Substitutions in a minibinder against a bacterial GAF domain-containing protein

The target was a bacterial GAF domain-containing protein, possibly a single domain of a longer chain. Its binding site was a mostly helical surface with an adjoining loop, where lysines and arginines lay beside a few hydrophobic residues.

Target sequence: MDAESKEKRYRRIAQQLSELFVKTKDPIARMATLVALVHHKMPGFSWTGFYLLREPQQPGAEPDLVVGPYQGPLACLWLPPHQGVCWAGVDRGEVVIVPDVHAFPGHIACDPRSRSEIVVPLRDGSGRVVGVLDVDSWKPANFDEVDGEWLSRLVAMIYQ

Starting minibinder, 94 residues long: SFNGLSIEEVIARLREVERRARTAPESELEALQDELEDLLSAARHRLKQAGDEAAHDIAQQADVEFNRQFLRADADGQRETLARYAREVAELLQ

The predicted pose of the binder on its target:
Amino acid sequence: MDAESKEKRYRRIAQQLSELFVKTKDPIARMATLVALVHHKMPGFSWTGFYLLREPQQPGAEPDLVVGPYQGPLACLWLPPHQGVCWAGVDRGEVVIVPDVHAFPGHIACDPRSRSEIVVPLRDGSGRVVGVLDVDSWKPANFDEVDGEWLSRLVAMIYQ
Amino acid sequence: SFNGLSIEEVIARLREVERRARTAPESELEALQDELEDLLSAARHRLKQAGDEAAHDIAQQADVEFNRQFLRADADGQRETLARYAREVAELLQ
Repeated sequence: MDAESKEKRYRRIAQQLSELFVKTKDPIARMATLVALVHHKMPGFSWTGFYLLREPQQPGAEPDLVVGPYQGPLACLWLPPHQGVCWAGVDRGEVVIVPDVHAFPGHIACDPRSRSEIVVPLRDGSGRVVGVLDVDSWKPANFDEVDGEWLSRLVAMIYQ
Repeated sequence: SFNGLSIEEVIARLREVERRARTAPESELEALQDELEDLLSAARHRLKQAGDEAAHDIAQQADVEFNRQFLRADADGQRETLARYAREVAELLQ
């Protein structure tokens, strides 16, 4: 899909989310709604969901990434700290685009069909990373910088 | 813009998409999807203005389901999906 067509689809989704988000400020409802729209309206979105940072139960323990709202096949319930694409997004605080997950050191294969992945940091109202949006595709190289820019804009709406 | 179309104009355009989709060459199916998306947006806008929350919710679900089916179908399935959702939303507006 060319960049112009992709941007037009994202603009429609952004407008729909803006209208739906008037109905609630609840971050969980907003995450679930965002996931449902992008998963079903963007090509190659084979699994779409959030992973959320959970405060450690004990002092000194590492936080966990726990699966939040999602669409698609069953996912990993938890992601080990500092491993895989989702944790790279958390640790770097930036979008991570992976054209080939098999070439990504430490990739965690929750579904063996996954070929490419994009991870977008989720920030709360203070700007702190509190999780990520994660999208997997069964197609190689499904995501580019247009996806990164637009998904970042959409995710930024969650805590607004 | 499609937001300036009357309900009758939106219905007429939806019925034209239904007709065109049945015989559209594969090369035109993406453009028809794009046109149907714009008409679905206009339909939702008119239903919201009318205060018909139930029909607005149905139109929102139709938009998502149309895209889910279209993006997962071959060309023949895409023609059928375009035609069906164009017809169903036109009927919803009536």

The binder's second helix faced target K8, R9, R12 and K41, while its third helix ran past target Q16 and the stretch from H40 to P43. All structures and binding effects here are model predictions, and experiments might show something different.

The first step was H56Y, in the binder's third helix, where histidine had made no lasting contact with the target. Versus the starting design, the variant was predicted to bind better. Y56 formed a hydrogen bond to target E19, and binder D57 gained a salt bridge with target K23. The longer reach of tyrosine may have helped to secure this edge of the site. H56Y was carried forward.

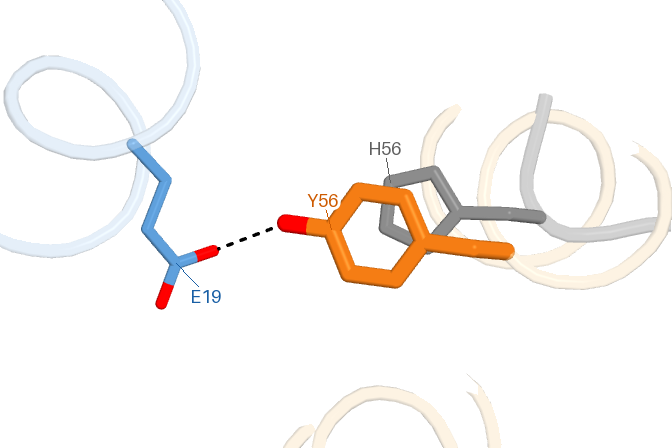
H56Y beside target E19, with the old side chain in gray, the new one in orange and the target in blue. Only one of the repeated predictions is pictured each time, with dashes for its possible hydrogen bonds; the text follows the consensus of the predictions, so the two can differ.

Next came L71R, further along that helix, where leucine had rested against target K41 and P43. With this substitution, predicted affinity slipped from that of the best design so far. Arginine formed hydrogen bonds to target H39 and the backbone of F45, but binder V64 lost its packing against target L37 and H40. The new polar contacts probably did not repay the lost nonpolar ones, and leucine stayed.

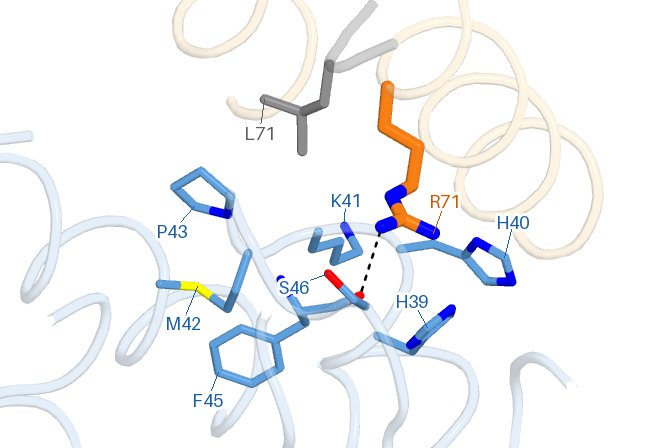
L71R with target H39, H40, K41, M42, P43, F45 and S46.

D63Q replaced a third-helix aspartate that had formed a salt bridge with target K41 and a hydrogen bond to Q16. It left the binder's modelled hold far looser than that of the best design so far. No reliable bound arrangement emerged, so new contacts could not be assessed. Glutamine is longer and uncharged, which suggests that a short acid beside target K41 mattered. D63 was retained.

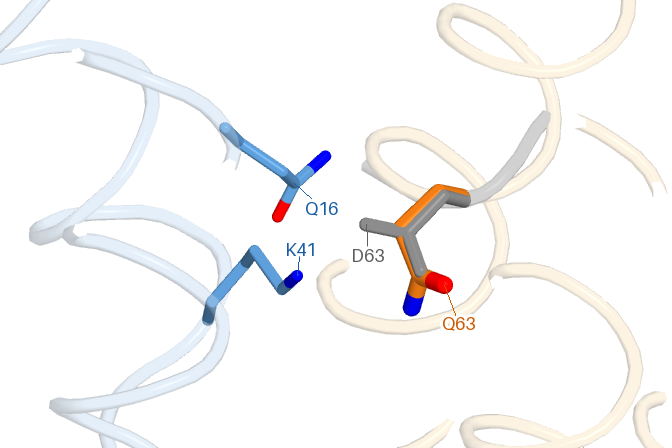
D63Q laid onto the earlier design's pose, with target Q16 and K41.

In the second helix, D34R changed an aspartate that had made salt bridges with target K8 and R12. The computed outcome was a greatly destabilized complex. The binder could not be placed with confidence, plausibly because arginine brought positive charge to an already positive patch. The substitution was dropped.

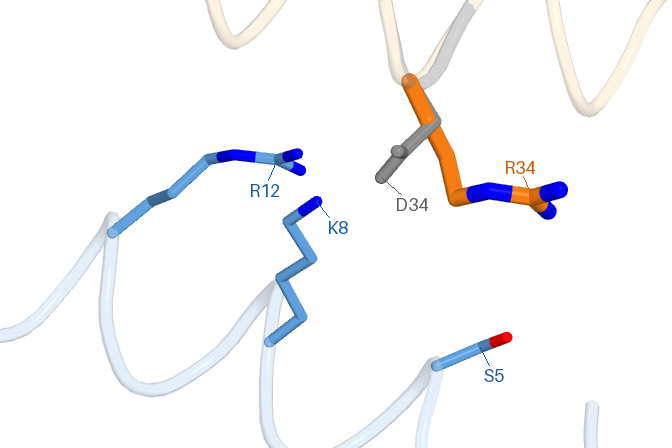
D34R laid onto the earlier design's pose, with target S5, K8 and R12.

Q60H altered a third-helix glutamine that had hydrogen-bonded to target Q16. For this binder, the substitution was predicted to help binding. Histidine formed hydrogen bonds to target Q16 and E19 and lay against both, as well as L20, while binder E53 gained a salt bridge with target K23. The ring probably suited this spot because it combines polar nitrogens with a flat packing surface. The best design so far now carried H56Y and Q60H.

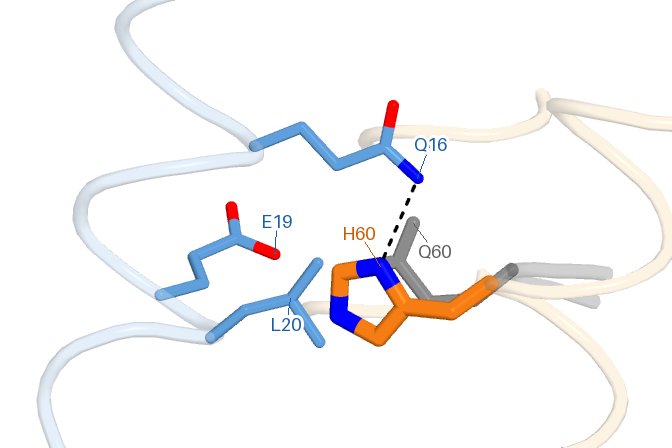
Q60H with target Q16, E19 and L20.

E37R exchanged a second-helix glutamate that had leaned on target R12 and formed a salt bridge with K41. With arginine there, the binder's engagement was expected to be severely impaired. The variant had no dependable placement on the target, and repulsion from those basic neighbours was a likely cause. E37 stayed.

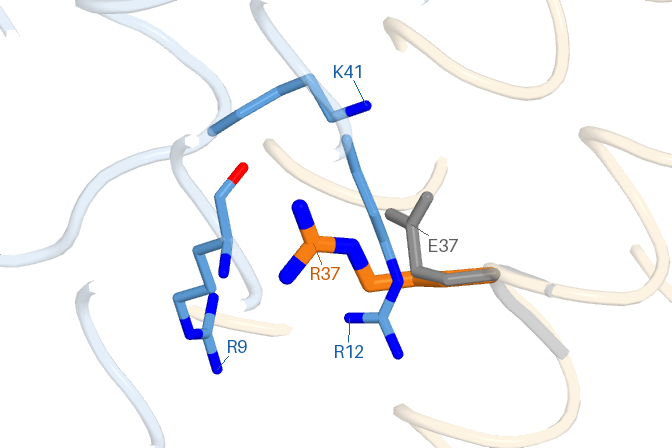
E37R laid onto the earlier design's pose, with target R9, R12 and K41.

A21G removed a methyl group in the first helix, at a position with no persistent target contact. Versus the best design so far, the variant was predicted to bind about equally well. Glycine also stayed clear of the target. It often destabilizes helices, but no such cost showed in this outcome. The substitution was not kept.

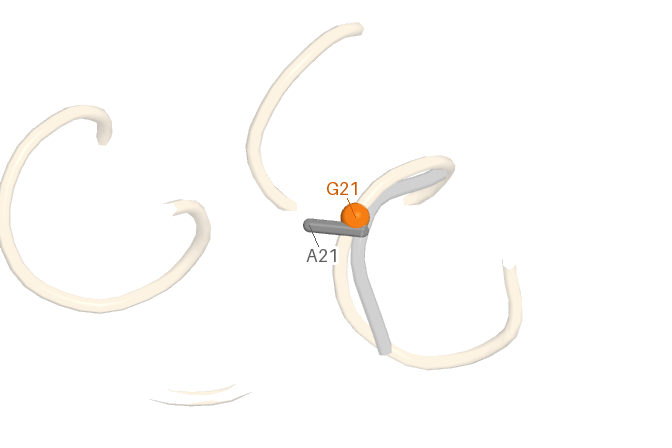
A21G, with no target residue close enough to be drawn.

V64A shortened a third-helix valine that had nestled against target L37 and H40. Where this substitution was made, computed affinity fell sharply. Alanine only grazed those residues, and the hydrogen bond between the backbones of binder R68 and target H40 disappeared. The branched side chain of valine probably filled space needed to seat the helix, and it was retained.

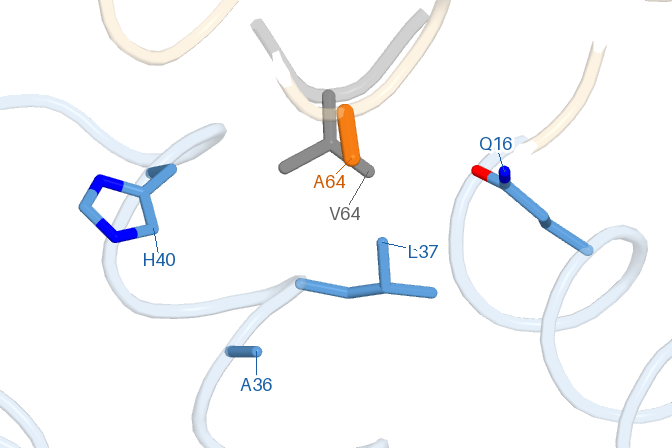
V64A with target Q16, A36, L37 and H40.

K48R swapped one basic residue for another in the second helix, where lysine had lacked a regular partner on the target. It left the predicted hold about as it was. Arginine merely brushed target V22, apparently too lightly to matter, and was not adopted.

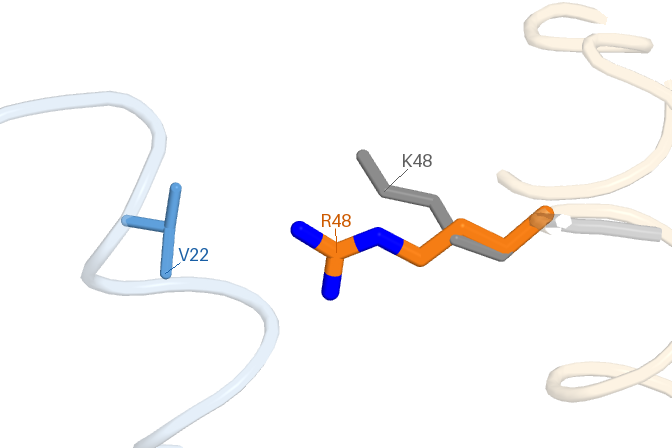
K48R with target V22.

P25E replaced a proline in a binder loop that had no sustained contact with the target. The modelled outcome was a complex of essentially unchanged stability. Glutamate found no partner either, as might be expected away from the interface. The best design so far kept its proline.

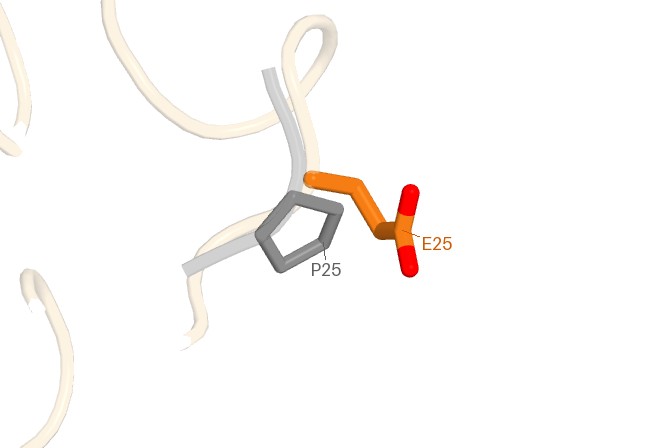
P25E, with no target residue close enough to be drawn.

E37Q returned to the glutamate that had lain against target R12 and paired with K41. For this binder, the substitution was predicted to be roughly binding-neutral. Glutamine gave up the salt bridge but still rested on target R12. Read alongside E37R, this suggested that the negative charge was dispensable, whereas a long, positive side chain fitted poorly. E37Q was not carried forward.

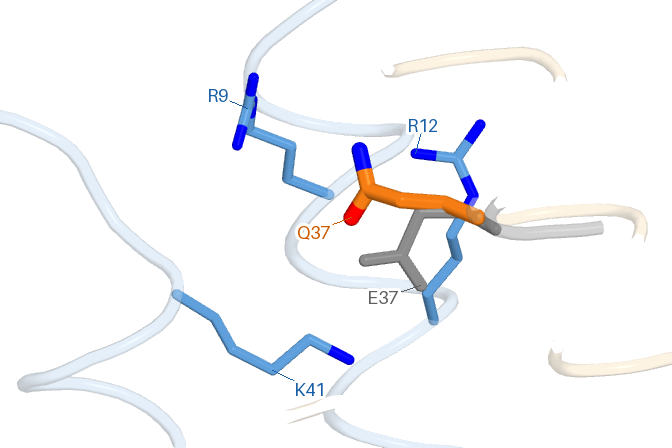
E37Q with target R9, R12 and K41.

Y56L replaced the tyrosine introduced earlier, which by now only skimmed target E19 and K23. With leucine there, engagement was expected to be largely preserved. L56 made no consistent target contact. Perhaps the tyrosine's hydrogen bond had become redundant once binder H60 engaged target E19, although the contacts did not settle this. Y56 remained.

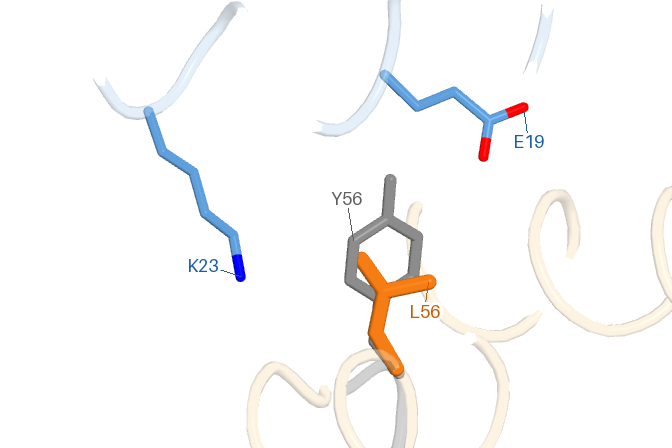
Y56L with target E19 and K23.

D34S revisited the aspartate that had paired its charge with target K8 and R12. Versus the best design so far, the variant was predicted to bind about as well. Serine hydrogen-bonded to both residues and kept the backbone hydrogen bond to R12. Together with D34R, this implied that a small hydrogen-bond acceptor sufficed, whether negative or neutral. Aspartate was left in place.

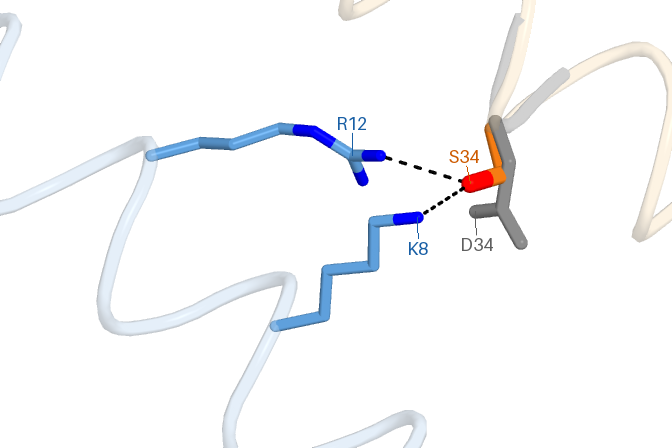
D34S with target K8 and R12.

N67W changed a third-helix asparagine that had sat against target K41. With this substitution, modelled affinity dropped steeply. Tryptophan touched target R9 as well as K41, but the hydrogen bond from binder Q33 to target R9 was lost, as was the backbone link from binder R68 to target H40. The large ring may have crowded its neighbours out of position. N67 stayed.

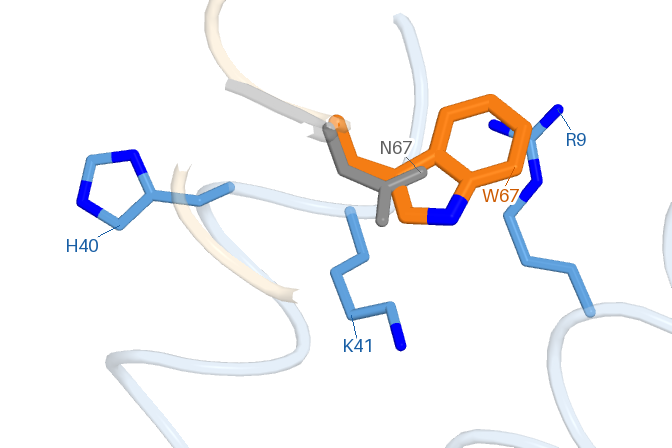
N67W with target R9, H40 and K41.

L71H replaced the leucine that now lay across target K41, M42 and P43. It left the computed hold looser than that of the best design so far. Histidine packed against P43 alone, and binder R68 again lost its backbone bond to target H40. As with arginine, a more polar side chain seemed a poorer match for this surface, and leucine was kept.

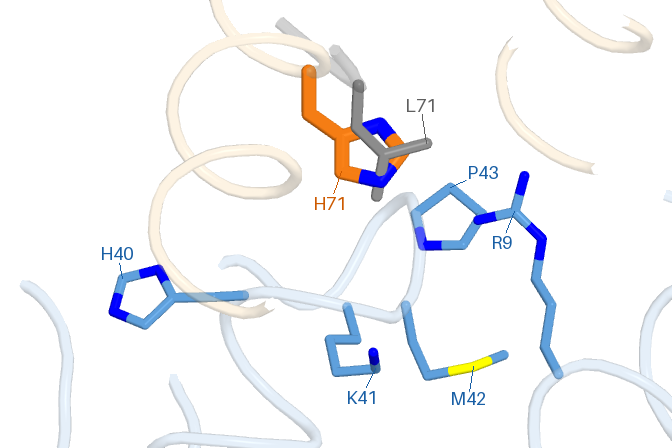
L71H with target R9, H40, K41, M42 and P43.

H60D exchanged the histidine that had contacted target Q16, E19 and L20. The predicted outcome was a less stable complex. Aspartate kept only a hydrogen bond to Q16, and binder R44 lost its salt bridge with target E19. The short acid probably both lacked the ring's packing surface and repelled E19. H60 was retained.

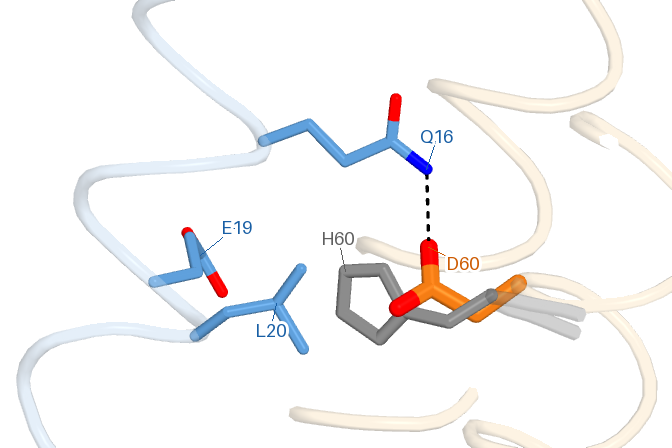
H60D with target Q16, E19 and L20.

The best design overall carried H56Y and Q60H. It had a confidently modelled interface and was predicted to bind far better than the starting design.

Final sequence: SFNGLSIEEVIARLREVERRARTAPESELEALQDELEDLLSAARHRLKQAGDEAAYDIAHQADVEFNRQFLRADADGQRETLARYAREVAELLQ

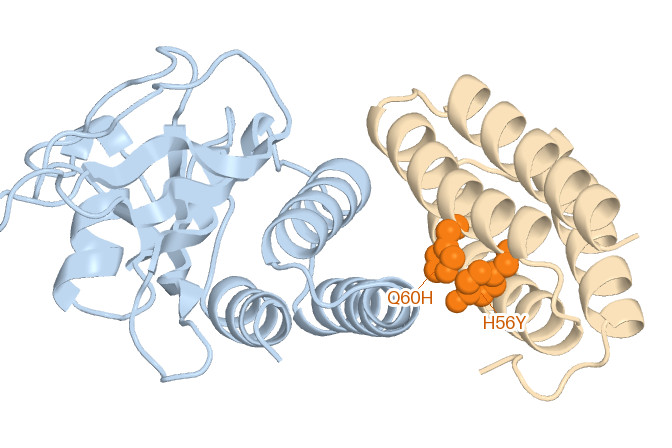
The whole final complex, with the target in pale blue, the binder in pale orange and the side chains that differ from the start as orange spheres.

For this target, the predictions favored a closely fitted third helix on the binder. That meant histidine at 60 against target Q16, E19 and L20, aspartate at 63 beside target K41, valine at 64 against target L37 and H40, a compact residue such as asparagine at 67, and hydrophobic leucine at 71 over target K41 to P43. Tyrosine was favored over histidine at binder position 56, though leucine served about as well once H60 was present. On the second helix, facing the target's basic patch, they favored acidic or neutral polar side chains: aspartate or serine at 34, and glutamate or glutamine at 37.

The predictions disfavored arginine at binder position 34 or 37, aspartate at 60, glutamine in place of the acid at 63, a smaller side chain at 64, a bulky ring at 67, and arginine or histidine at 71. Salt bridges varied in apparent worth, since the one between binder E53 and target K23 vanished in several steps with little predicted effect. Overall, the predictions favored keeping the third helix snug and added positive charge away from target K8, R12 and K41.